The target was an HTH marR-type domain-containing protein from Secundilactobacillus: MLTTAQLAGMRRFDRNYTYRLGLLAKHVFDTNLSWPEARVLMLIAETAPTSPKTVAAGLALDRSYTSRLINRLMAQSLLTKTPSAEDSRAVILELTTTGKQLNDTLNQLSDQQLRQLLDPLSPEEQQQVFDAIETLNRLLLP

The starting nanobody, numbered sequentially like the target, was: QVQLVESGGGLVQVGGSLRLSCVVSGSLFEFFRIGWYRQAPGKRREMVADISGDGRTNYAGSVKGRFTISRDNAKKTSYLQMNNVKPEDTGVYYCRLPILSGYWGQGTQVTVSS

A model of the two together, with the target as the first chain:
């Protein structure tokens, strides 16, 4: 049975970690992208060629909202949307060259943020963090 | 490869005006905030102004109302319009693009004379 202290500890971690990742900022890593826009870009980078339906499901976002995010990214020339020849109701999403470059840059900036978080820790403490993350991935985020 | 070139510095009289330019080579300019910093002799480099890719601005208190930052995404250029300059504005001015490694330009010297 989960205790009140255990649940409070998990809530504290969730709130502190989202703050440390900068998720309360309106924009990602000094870009003009919002976090939802960046997450759509990143998901398309990982799963392209993909569809708006798959993107909405993968981020647990409303379909109409997802469509608006996709349109904003298209307006910035970061992705393309082409009709499927096999299904008249389907579209195919892919990143442009600029979209791929931006995604790679966002990953590098994320790595810099992680270094800022982890570099003050000893190698032993860093290993403890990595072990904990592996446990969380296995048990909570399969 | 991203490179930055500042220009437009020089000698300017107190109360005068000067316009600095920062030309950025490379892709992704329009997506990132770009900033202007300055360094006076014997002092730390300090923020002067920055501007987001979509035009939102921020200014240091010491220059607010006197300096204007702008950008032209098509030309991959940021401008710093310096009006009503003061002796305290003397220094080397740098532009900064904060993507990888915090790219810095070579700087351009501004000297405010009485």
């Amino acid at each position: 049975m989960l205790t009140t202290a255990q649940l409070a500890g998990m809530r504290r971690f969730d709130r502190n970690y989202t703050y440390r990742l900068g998720l309360l900022a309106k924009h990602v890593f000094d870009t003009n992208l919002s976090w939802p826009e960046a997450r759509v870009l990143m998901l398309i980078a990982e799963t392209a060629p993909t569809s708006p339906k798959t993107v909405a499901a993968g981020l647990a976002l409303d379909r109409s909202y997802t469509s608006r995010l996709i349109n904003r990214l298209m307006a910035q020339s970061l992705l393309t949307k082409t009709p499927s020849a096999e299904d008249s109701r389907a579209v195919i999403l892919e990143l442009t060259t600029t979209g791929k470059q931006l995604n790679d840059t966002l990953n590098q900036l994320s790595d810099q943020q992680l270094r800022q978080l982890l570099d003050p820790l000893s190698p032993e403490e860093q290993q403890q963090v990595f072990d904990a993350i592996e446990t969380l991935n296995r048990l909570l985020l399969p | 490869q991203v490179q930055l070139v500042e220009s437009g510095g020089g000698l300017v009289q107190v109360g005068g005006s000067l316009r600095l330019s920062c030309v950025v080579s490379g892709s992704l300019f329009e997506f990132f905030r770009i900033g202007w910093y300055r360094q006076a002799p014997g002092k730390r480099r300090e923020m002067v102004a920055d501007i987001s890719g979509d035009g939102r601005t921020n200014y240091a208190g010491s220059v607010k109302g006197r300096f204007t930052i702008s950008r032209d995404n098509a030309k991959k250029t940021s401008y710093l319009q310096m009006n009503n300059v003061k002796p305290e504005d003397t220094g080397v001015y740098y532009c900064r693009l904060p993507i990888l490694s915090g790219y810095w330009g070579q700087g351009t010297q501004v000297t405010v004379s009485s």

All structures and binding outcomes here were computed, and none was measured.

## Step 1: Leu28 and Phe32

The binder took phenylalanine in place of Leu28 and leucine in place of Phe32. Both original CDR1 residues lay against target Leu102 and Thr105, with Leu28 also reaching Gln101 and Phe32 reaching Thr31 and Leu109. The swap was predicted to impair binding severely. No reliable pose emerged, so the starting design remained the template. Shape may matter here as much as hydrophobicity.

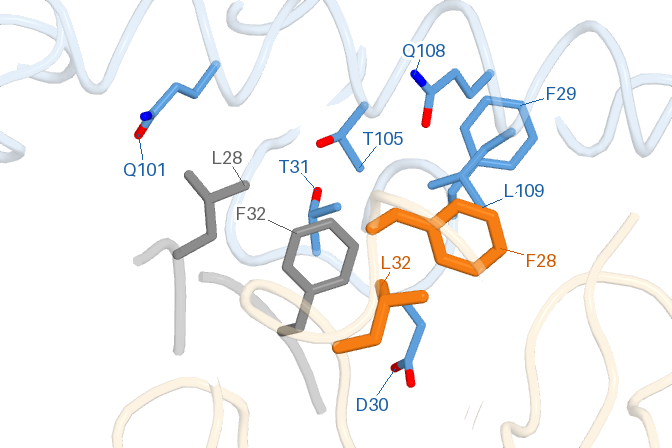
Positions 28 and 32 near target Thr31, Thr105 and Leu109, with old side chains gray, new ones orange and target residues blue. Only one of the repeated predictions is pictured each time, with dashes for its possible hydrogen bonds; the text goes by what most predictions agree on, which may be fewer bonds.

## Step 2: Ile99 and Ser101

CDR3 received alanine in place of Ile99, which grazed target Thr105 and Leu109, and aspartate in place of Ser101, which grazed Gln112. The modelled interaction got stronger, and both changes entered the template. Ala99 packed against target Asp30 and Leu109, while Asp101 remained peripheral. A smaller side chain may have let the loop settle closer, though neither change was tested alone.

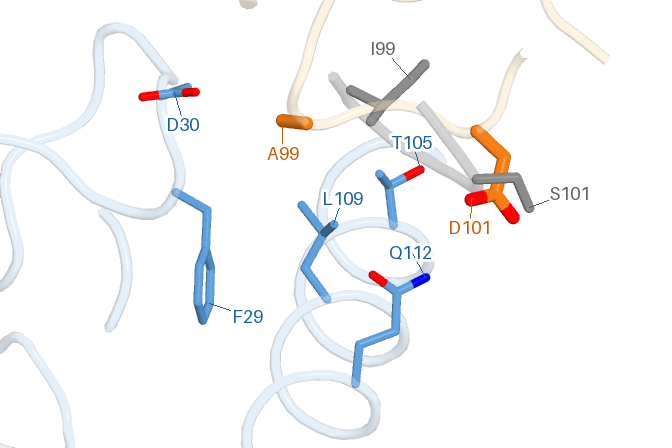
Alanine in place of Ile99 and aspartate in place of Ser101, near target Asp30, Leu109 and Gln112.

## Step 3: Pro98 and Leu100

Next came glycine in place of Pro98 and proline in place of Leu100, residues that only brushed target Asp30 and Thr105, respectively. The result was a predicted loss, and the template stood. Pro100 found no lasting partner, and CDR2 lost packing against target His27 and Asn32. Moving the rigid proline may have shifted how the binder sat.

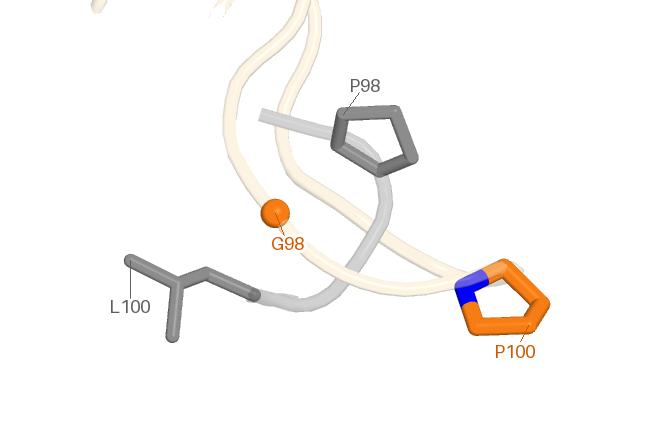
Glycine in place of Pro98 and proline in place of Leu100, with the old binder overlaid on the new pose and no target residue near enough to draw.

## Step 4: Gly53, Pro98 and Leu100

The same two changes returned alongside serine in place of Gly53, whose backbone hydrogen-bonded to target Asn32. This combination was predicted to improve binding and became the template. Pro100 now packed against target Phe29, Gln113 and Gln116, Ala99 paired backbones with that phenylalanine, and CDR2 loosened its hold. Ser53 alone distinguished this step from the previous one, yet it scarcely met Asn32, so its effect was probably indirect.

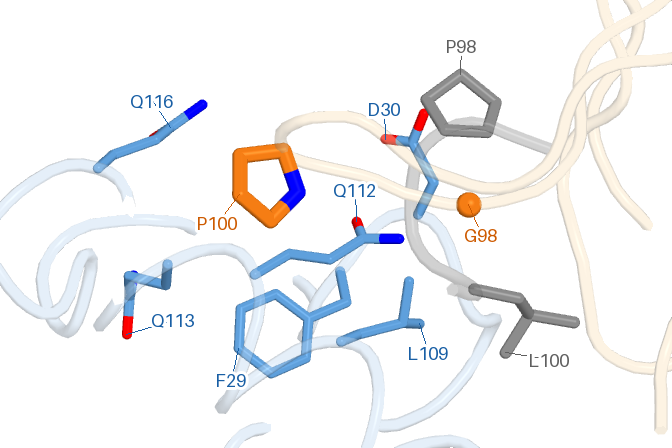
Glycine in place of Pro98 and proline in place of Leu100 near target Phe29, Gln113 and Gln116, with the old binder overlaid on the new pose.

## Step 5: Phe32 and Asp101

This step put asparagine in place of Phe32, which bridged the target's loop and helix, and glutamine in place of Asp101, which hydrogen-bonded to target Gln112 and Gln116. A large predicted loss followed, leaving the template unchanged. The binder could not be placed with confidence. A small polar amide probably substitutes poorly for a ring among leucines, although Gln101 in the binder may also have contributed.

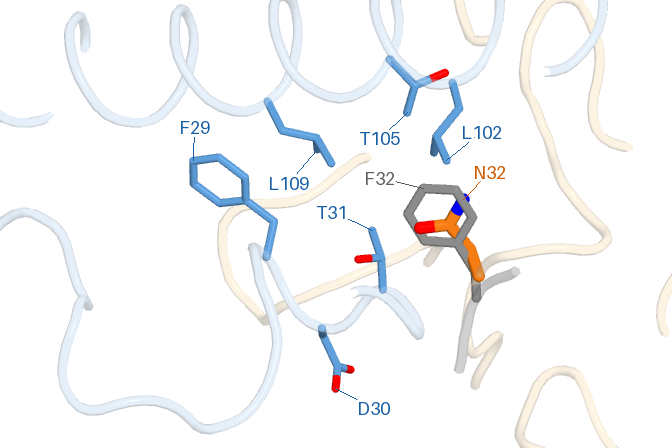
Asparagine in place of Phe32, near target Thr31, Leu102 and Leu109.

## Step 6: Phe32 and Ala99

Threonine went in place of Phe32, beside the target's leucines, and valine in place of Ala99, which nestled against target Phe29 and Asp30. The modelled interaction became much weaker, and neither change was kept. With no dependable pose, one can only infer that threonine left a gap or valine crowded the backbone pairing.

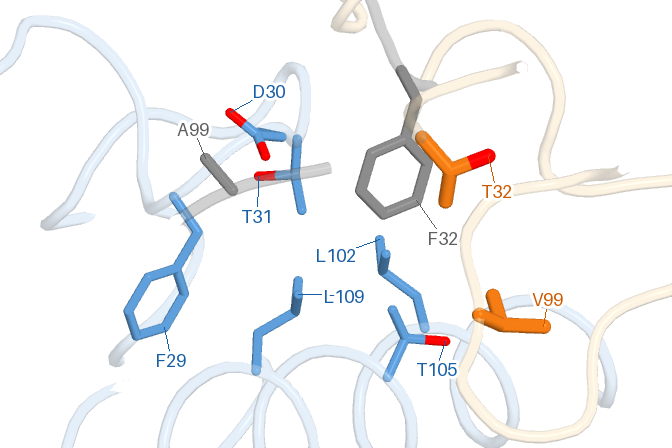
Threonine in place of Phe32 and valine in place of Ala99, near target Phe29, Asp30 and Leu102.

## Step 7: Phe32 and Gly102

The changes were tryptophan in place of Phe32, at the same hydrophobic patch, and isoleucine in place of Gly102, whose backbone bonded to target Gln112. They were predicted to impair binding greatly and were dropped. The pose was uncertain. Tryptophan may have been too large, or isoleucine may have prevented a backbone shape that glycine allowed.

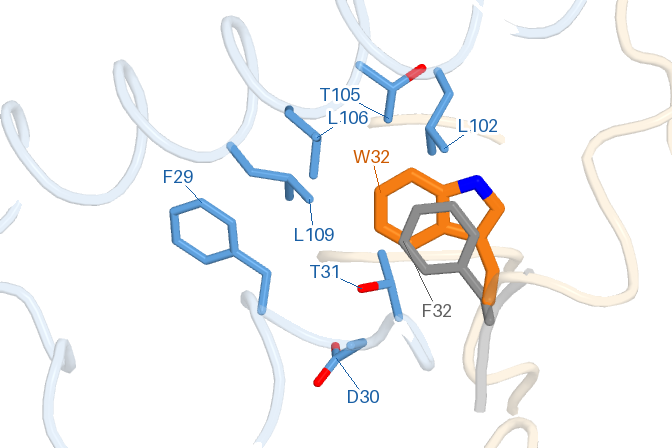
Tryptophan in place of Phe32, near target Leu102, Leu106 and Leu109.

## Step 8: Leu28 and Asp54

The binder received valine in place of Leu28, which touched target Gln101, Leu102 and Thr105, and serine in place of Asp54, which had no steady partner. A predicted gain made this the new template. Val28 kept the first two contacts, and binder Ser27 added a backbone hydrogen bond to target Gln101, though Asp101 lost its bond to target Gln112. The shorter side chain may have let CDR1 approach the helix. Ser54 stayed clear of the target, but an indirect contribution could not be excluded.

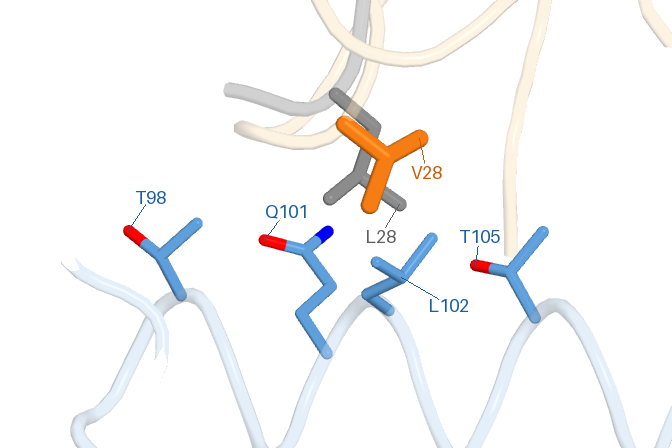
Valine in place of Leu28, near target Gln101, Leu102 and Thr105.

## Step 9: Phe31, Phe32 and Ser53

This variant had tyrosine in place of Phe31, isoleucine in place of Phe32 and glycine in place of Ser53. Phe31 packed against target Gln76, Leu78, Thr98 and Leu102, Phe32 occupied the neighboring patch, and Ser53 skimmed Asn32. The predicted loss was large, so the template held. Tyr31 preserved its packing and added a hydrogen bond to the target's Gln76 backbone, but Ile32 made only glancing contacts and Ser27 lost its bonds. Poor filling at position 32 was a plausible cause, though not an isolated one.

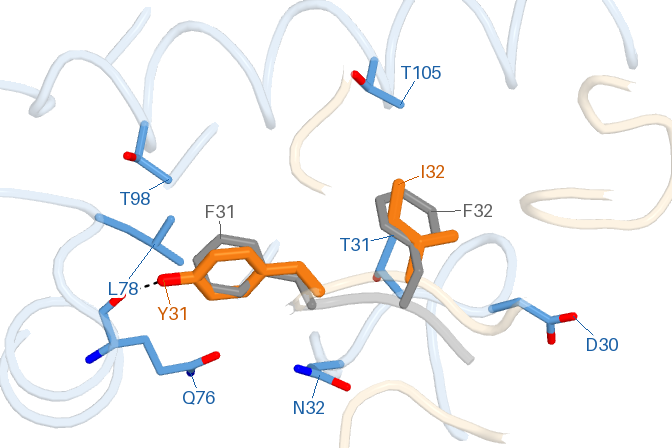
Tyrosine in place of Phe31 and isoleucine in place of Phe32, near target Gln76, Leu78 and Thr105.

## Step 10: Gly98, Ala99 and Tyr103

CDR3 took histidine in place of Gly98, tryptophan in place of Ala99 and serine in place of Tyr103. The first two bordered target Phe29 and Asp30, while Tyr103 lay on Thr105 and Leu109 and hydrogen-bonded to Gln108. The modelled interaction weakened sharply, and the variant was set aside. No trustworthy pose formed, perhaps because bulk was added at a close approach while a useful ring was removed.

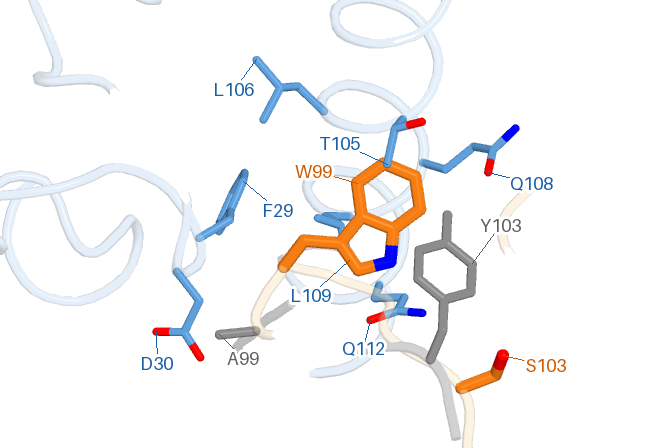
Tryptophan in place of Ala99 and serine in place of Tyr103, overlaid on the earlier pose near target Phe29, Gln108 and Leu109.

## Step 11: Arg33 and Tyr103

Lysine went in place of Arg33, which held target Asp30 through backbone pairing and a salt bridge, and threonine in place of the helix-facing Tyr103. The pair was predicted to impair binding and was not retained. Lys33 preserved the Asp30 interactions, whereas Thr103 merely brushed target Leu109 and Gln112, and Pro100 left Gln116. That suggested the missing tyrosine as the likelier cause.

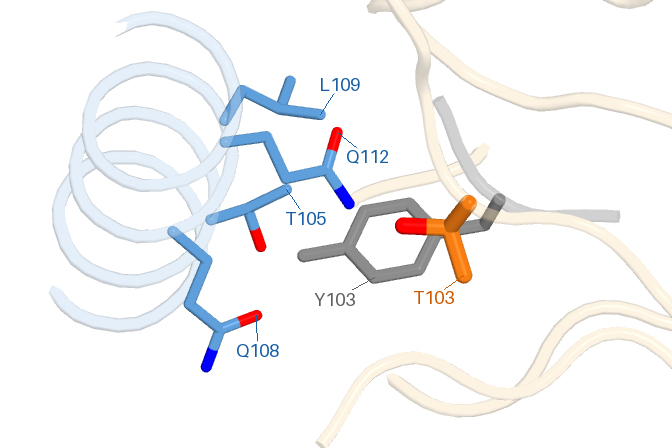
Threonine in place of Tyr103, near target Thr105, Gln108 and Leu109.

## Step 12: Phe31, Gly98 and Pro100

Here the binder carried valine in place of Phe31, leucine in place of Gly98 and phenylalanine in place of Pro100. Phe31 had filled the patch around target Leu78, Gly98 had grazed Asp30, and Pro100 had rested on Phe29, Gln113 and Gln116. The outcome was a large predicted loss, and the template stayed. No convincing pose was found; reduced CDR1 packing or a reshaped CDR3 could each have been responsible.

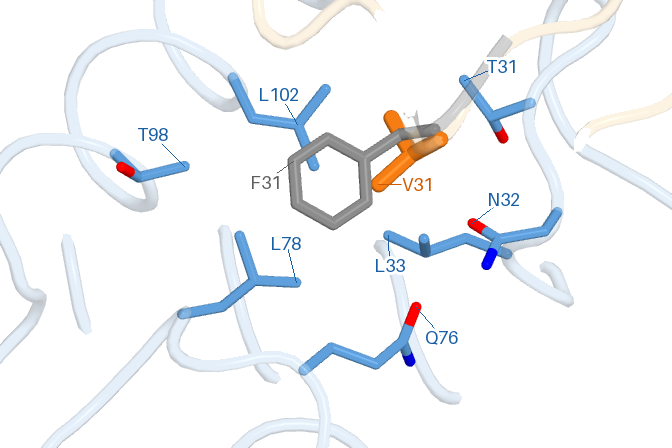
Valine in place of Phe31, overlaid on the earlier pose near target Gln76, Leu78 and Leu102.

## Step 13: Phe31, Gly102 and Tyr103

Tyrosine was put in place of both Phe31, beside target Leu78, and Gly102, which bonded to Gln112, with glutamate in place of Tyr103, over Leu109. The modelled interaction got far weaker, and all three were discarded. The binder's placement was unresolved. Since Tyr31 had kept its contacts in step 9, suspicion fell more on bulk at position 102 or charge at 103.

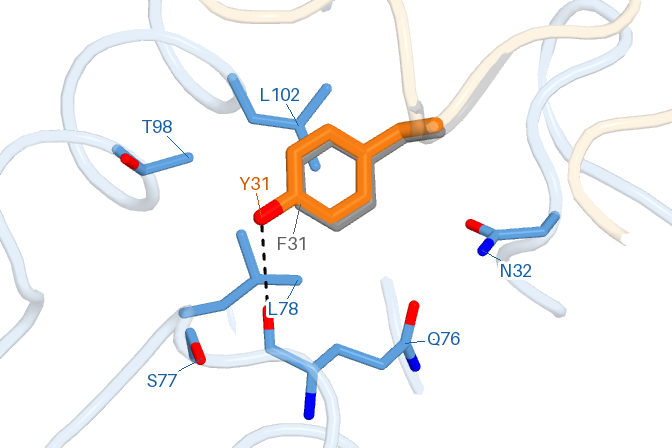
Tyrosine in place of Phe31, near target Gln76, Leu78 and Thr98.

## Step 14: Ser27 and Ser53

The changes were glycine in place of Ser27, which hydrogen-bonded to target Gln101 through side chain and backbone, and phenylalanine in place of Ser53, at the edge of Asn32. A predicted loss left the template as it was. Gly27 lost those bonds, while Phe53 packed against target Thr31 and Asn32. The added packing apparently did not compensate.

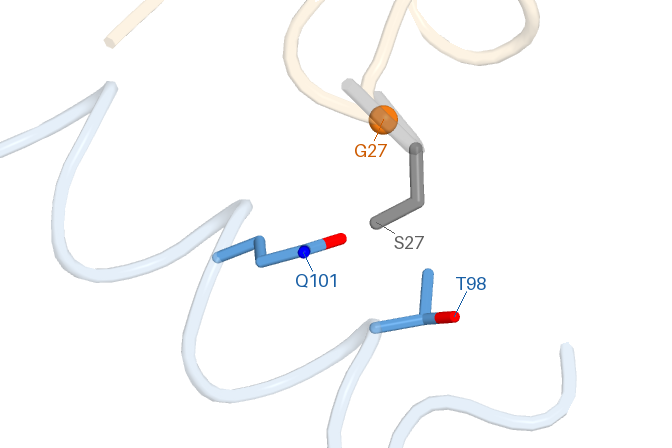
Glycine in place of Ser27, near target Thr98 and Gln101.

## Step 15: Ser27 and Tyr103

Glutamine came in place of Ser27, the partner of target Gln101, and arginine in place of Tyr103, which spanned Thr105, Gln108 and Leu109. This was predicted to impair binding heavily and was not adopted. Gln27 gained hydrogen bonds to target Thr98, and binder Arg96 formed a salt bridge with Asp30. However, Arg103 retained only Leu109, and Ala99 and Pro100 lost packing. Loosening CDR3 probably outweighed the new polar contacts.

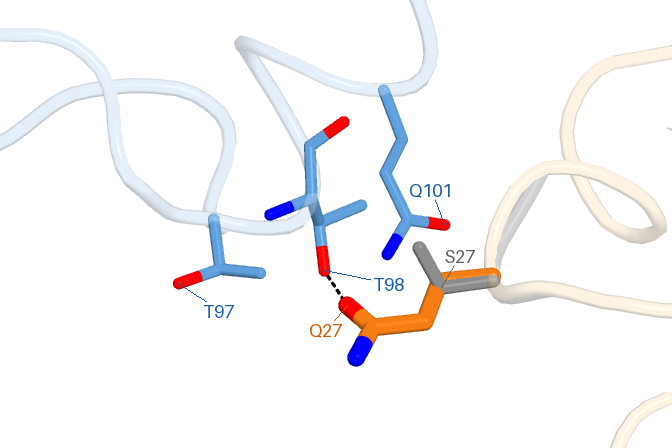
Glutamine in place of Ser27, near target Thr97, Thr98 and Gln101.

## Step 16: Ser27 and Val28

CDR1 received valine in place of Ser27, which bonded to target Gln101, and asparagine in place of Val28, which packed against Gln101 and Leu102. The modelled interaction became much weaker, and the template was retained. Val27 traded its hydrogen bonds for packing on target Thr105, which Tyr103 no longer touched. Asn28 bonded to target Gln101 and the Leu102 backbone, but these bonds may not have repaid the cost of burying an amide.

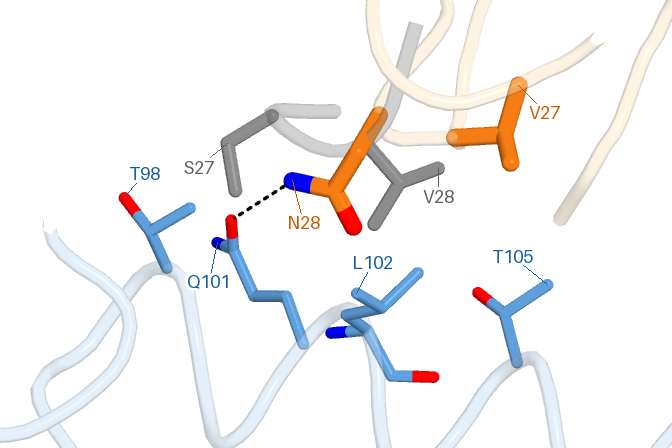
Valine in place of Ser27 and asparagine in place of Val28, near target Gln101, Leu102 and Thr105.

## What the predictions favored

The best design was the template from step 8, with a confidently modelled interface and a large predicted gain over the start. It carried Val28, Ser53, Ser54, Gly98, Ala99, Pro100 and Asp101: QVQLVESGGGLVQVGGSLRLSCVVSGSVFEFFRIGWYRQAPGKRREMVADISSSGRTNYAGSVKGRFTISRDNAKKTSYLQMNNVKPEDTGVYYCRLGAPDGYWGQGTQVTVSS

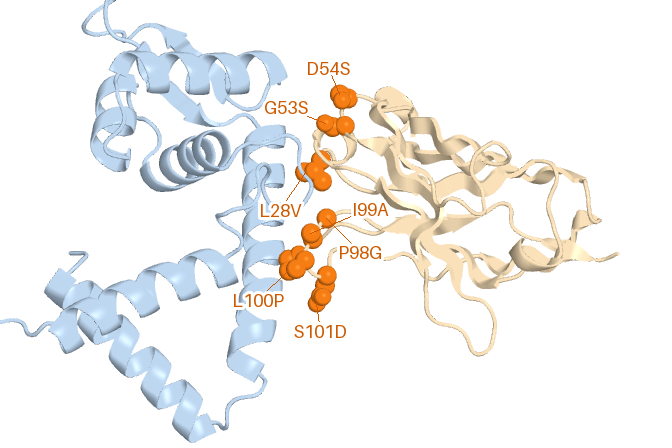
The final complex, with the target pale blue, the binder pale orange and the changed side chains as orange spheres.

The predictions favored hydrophobic packing along the target's helix, combined with backbone pairing to its loop. In CDR1, that meant phenylalanines at 31 and 32 against target Leu78, Leu102 and Leu109, a compact hydrophobe at 28, and serine at 27 for Gln101. Position 33 supplied a positive charge for target Asp30, while binder residues 31, 33 and 99 paired backbones with target Asn32, Asp30 and Phe29.

In CDR3, they favored small residues at 98, 99 and 102, aspartate at 101 for target Gln116, and tyrosine at 103 across the helix. Proline at 100 and glycine at 98 were favored only when accompanied by Ser53.

Because changes came in groups, these preferences remained inferences. The main things to avoid were replacing Phe32, Tyr103 or Ser27, enlarging the small CDR3 residues, and giving up existing packing for extra hydrogen bonds.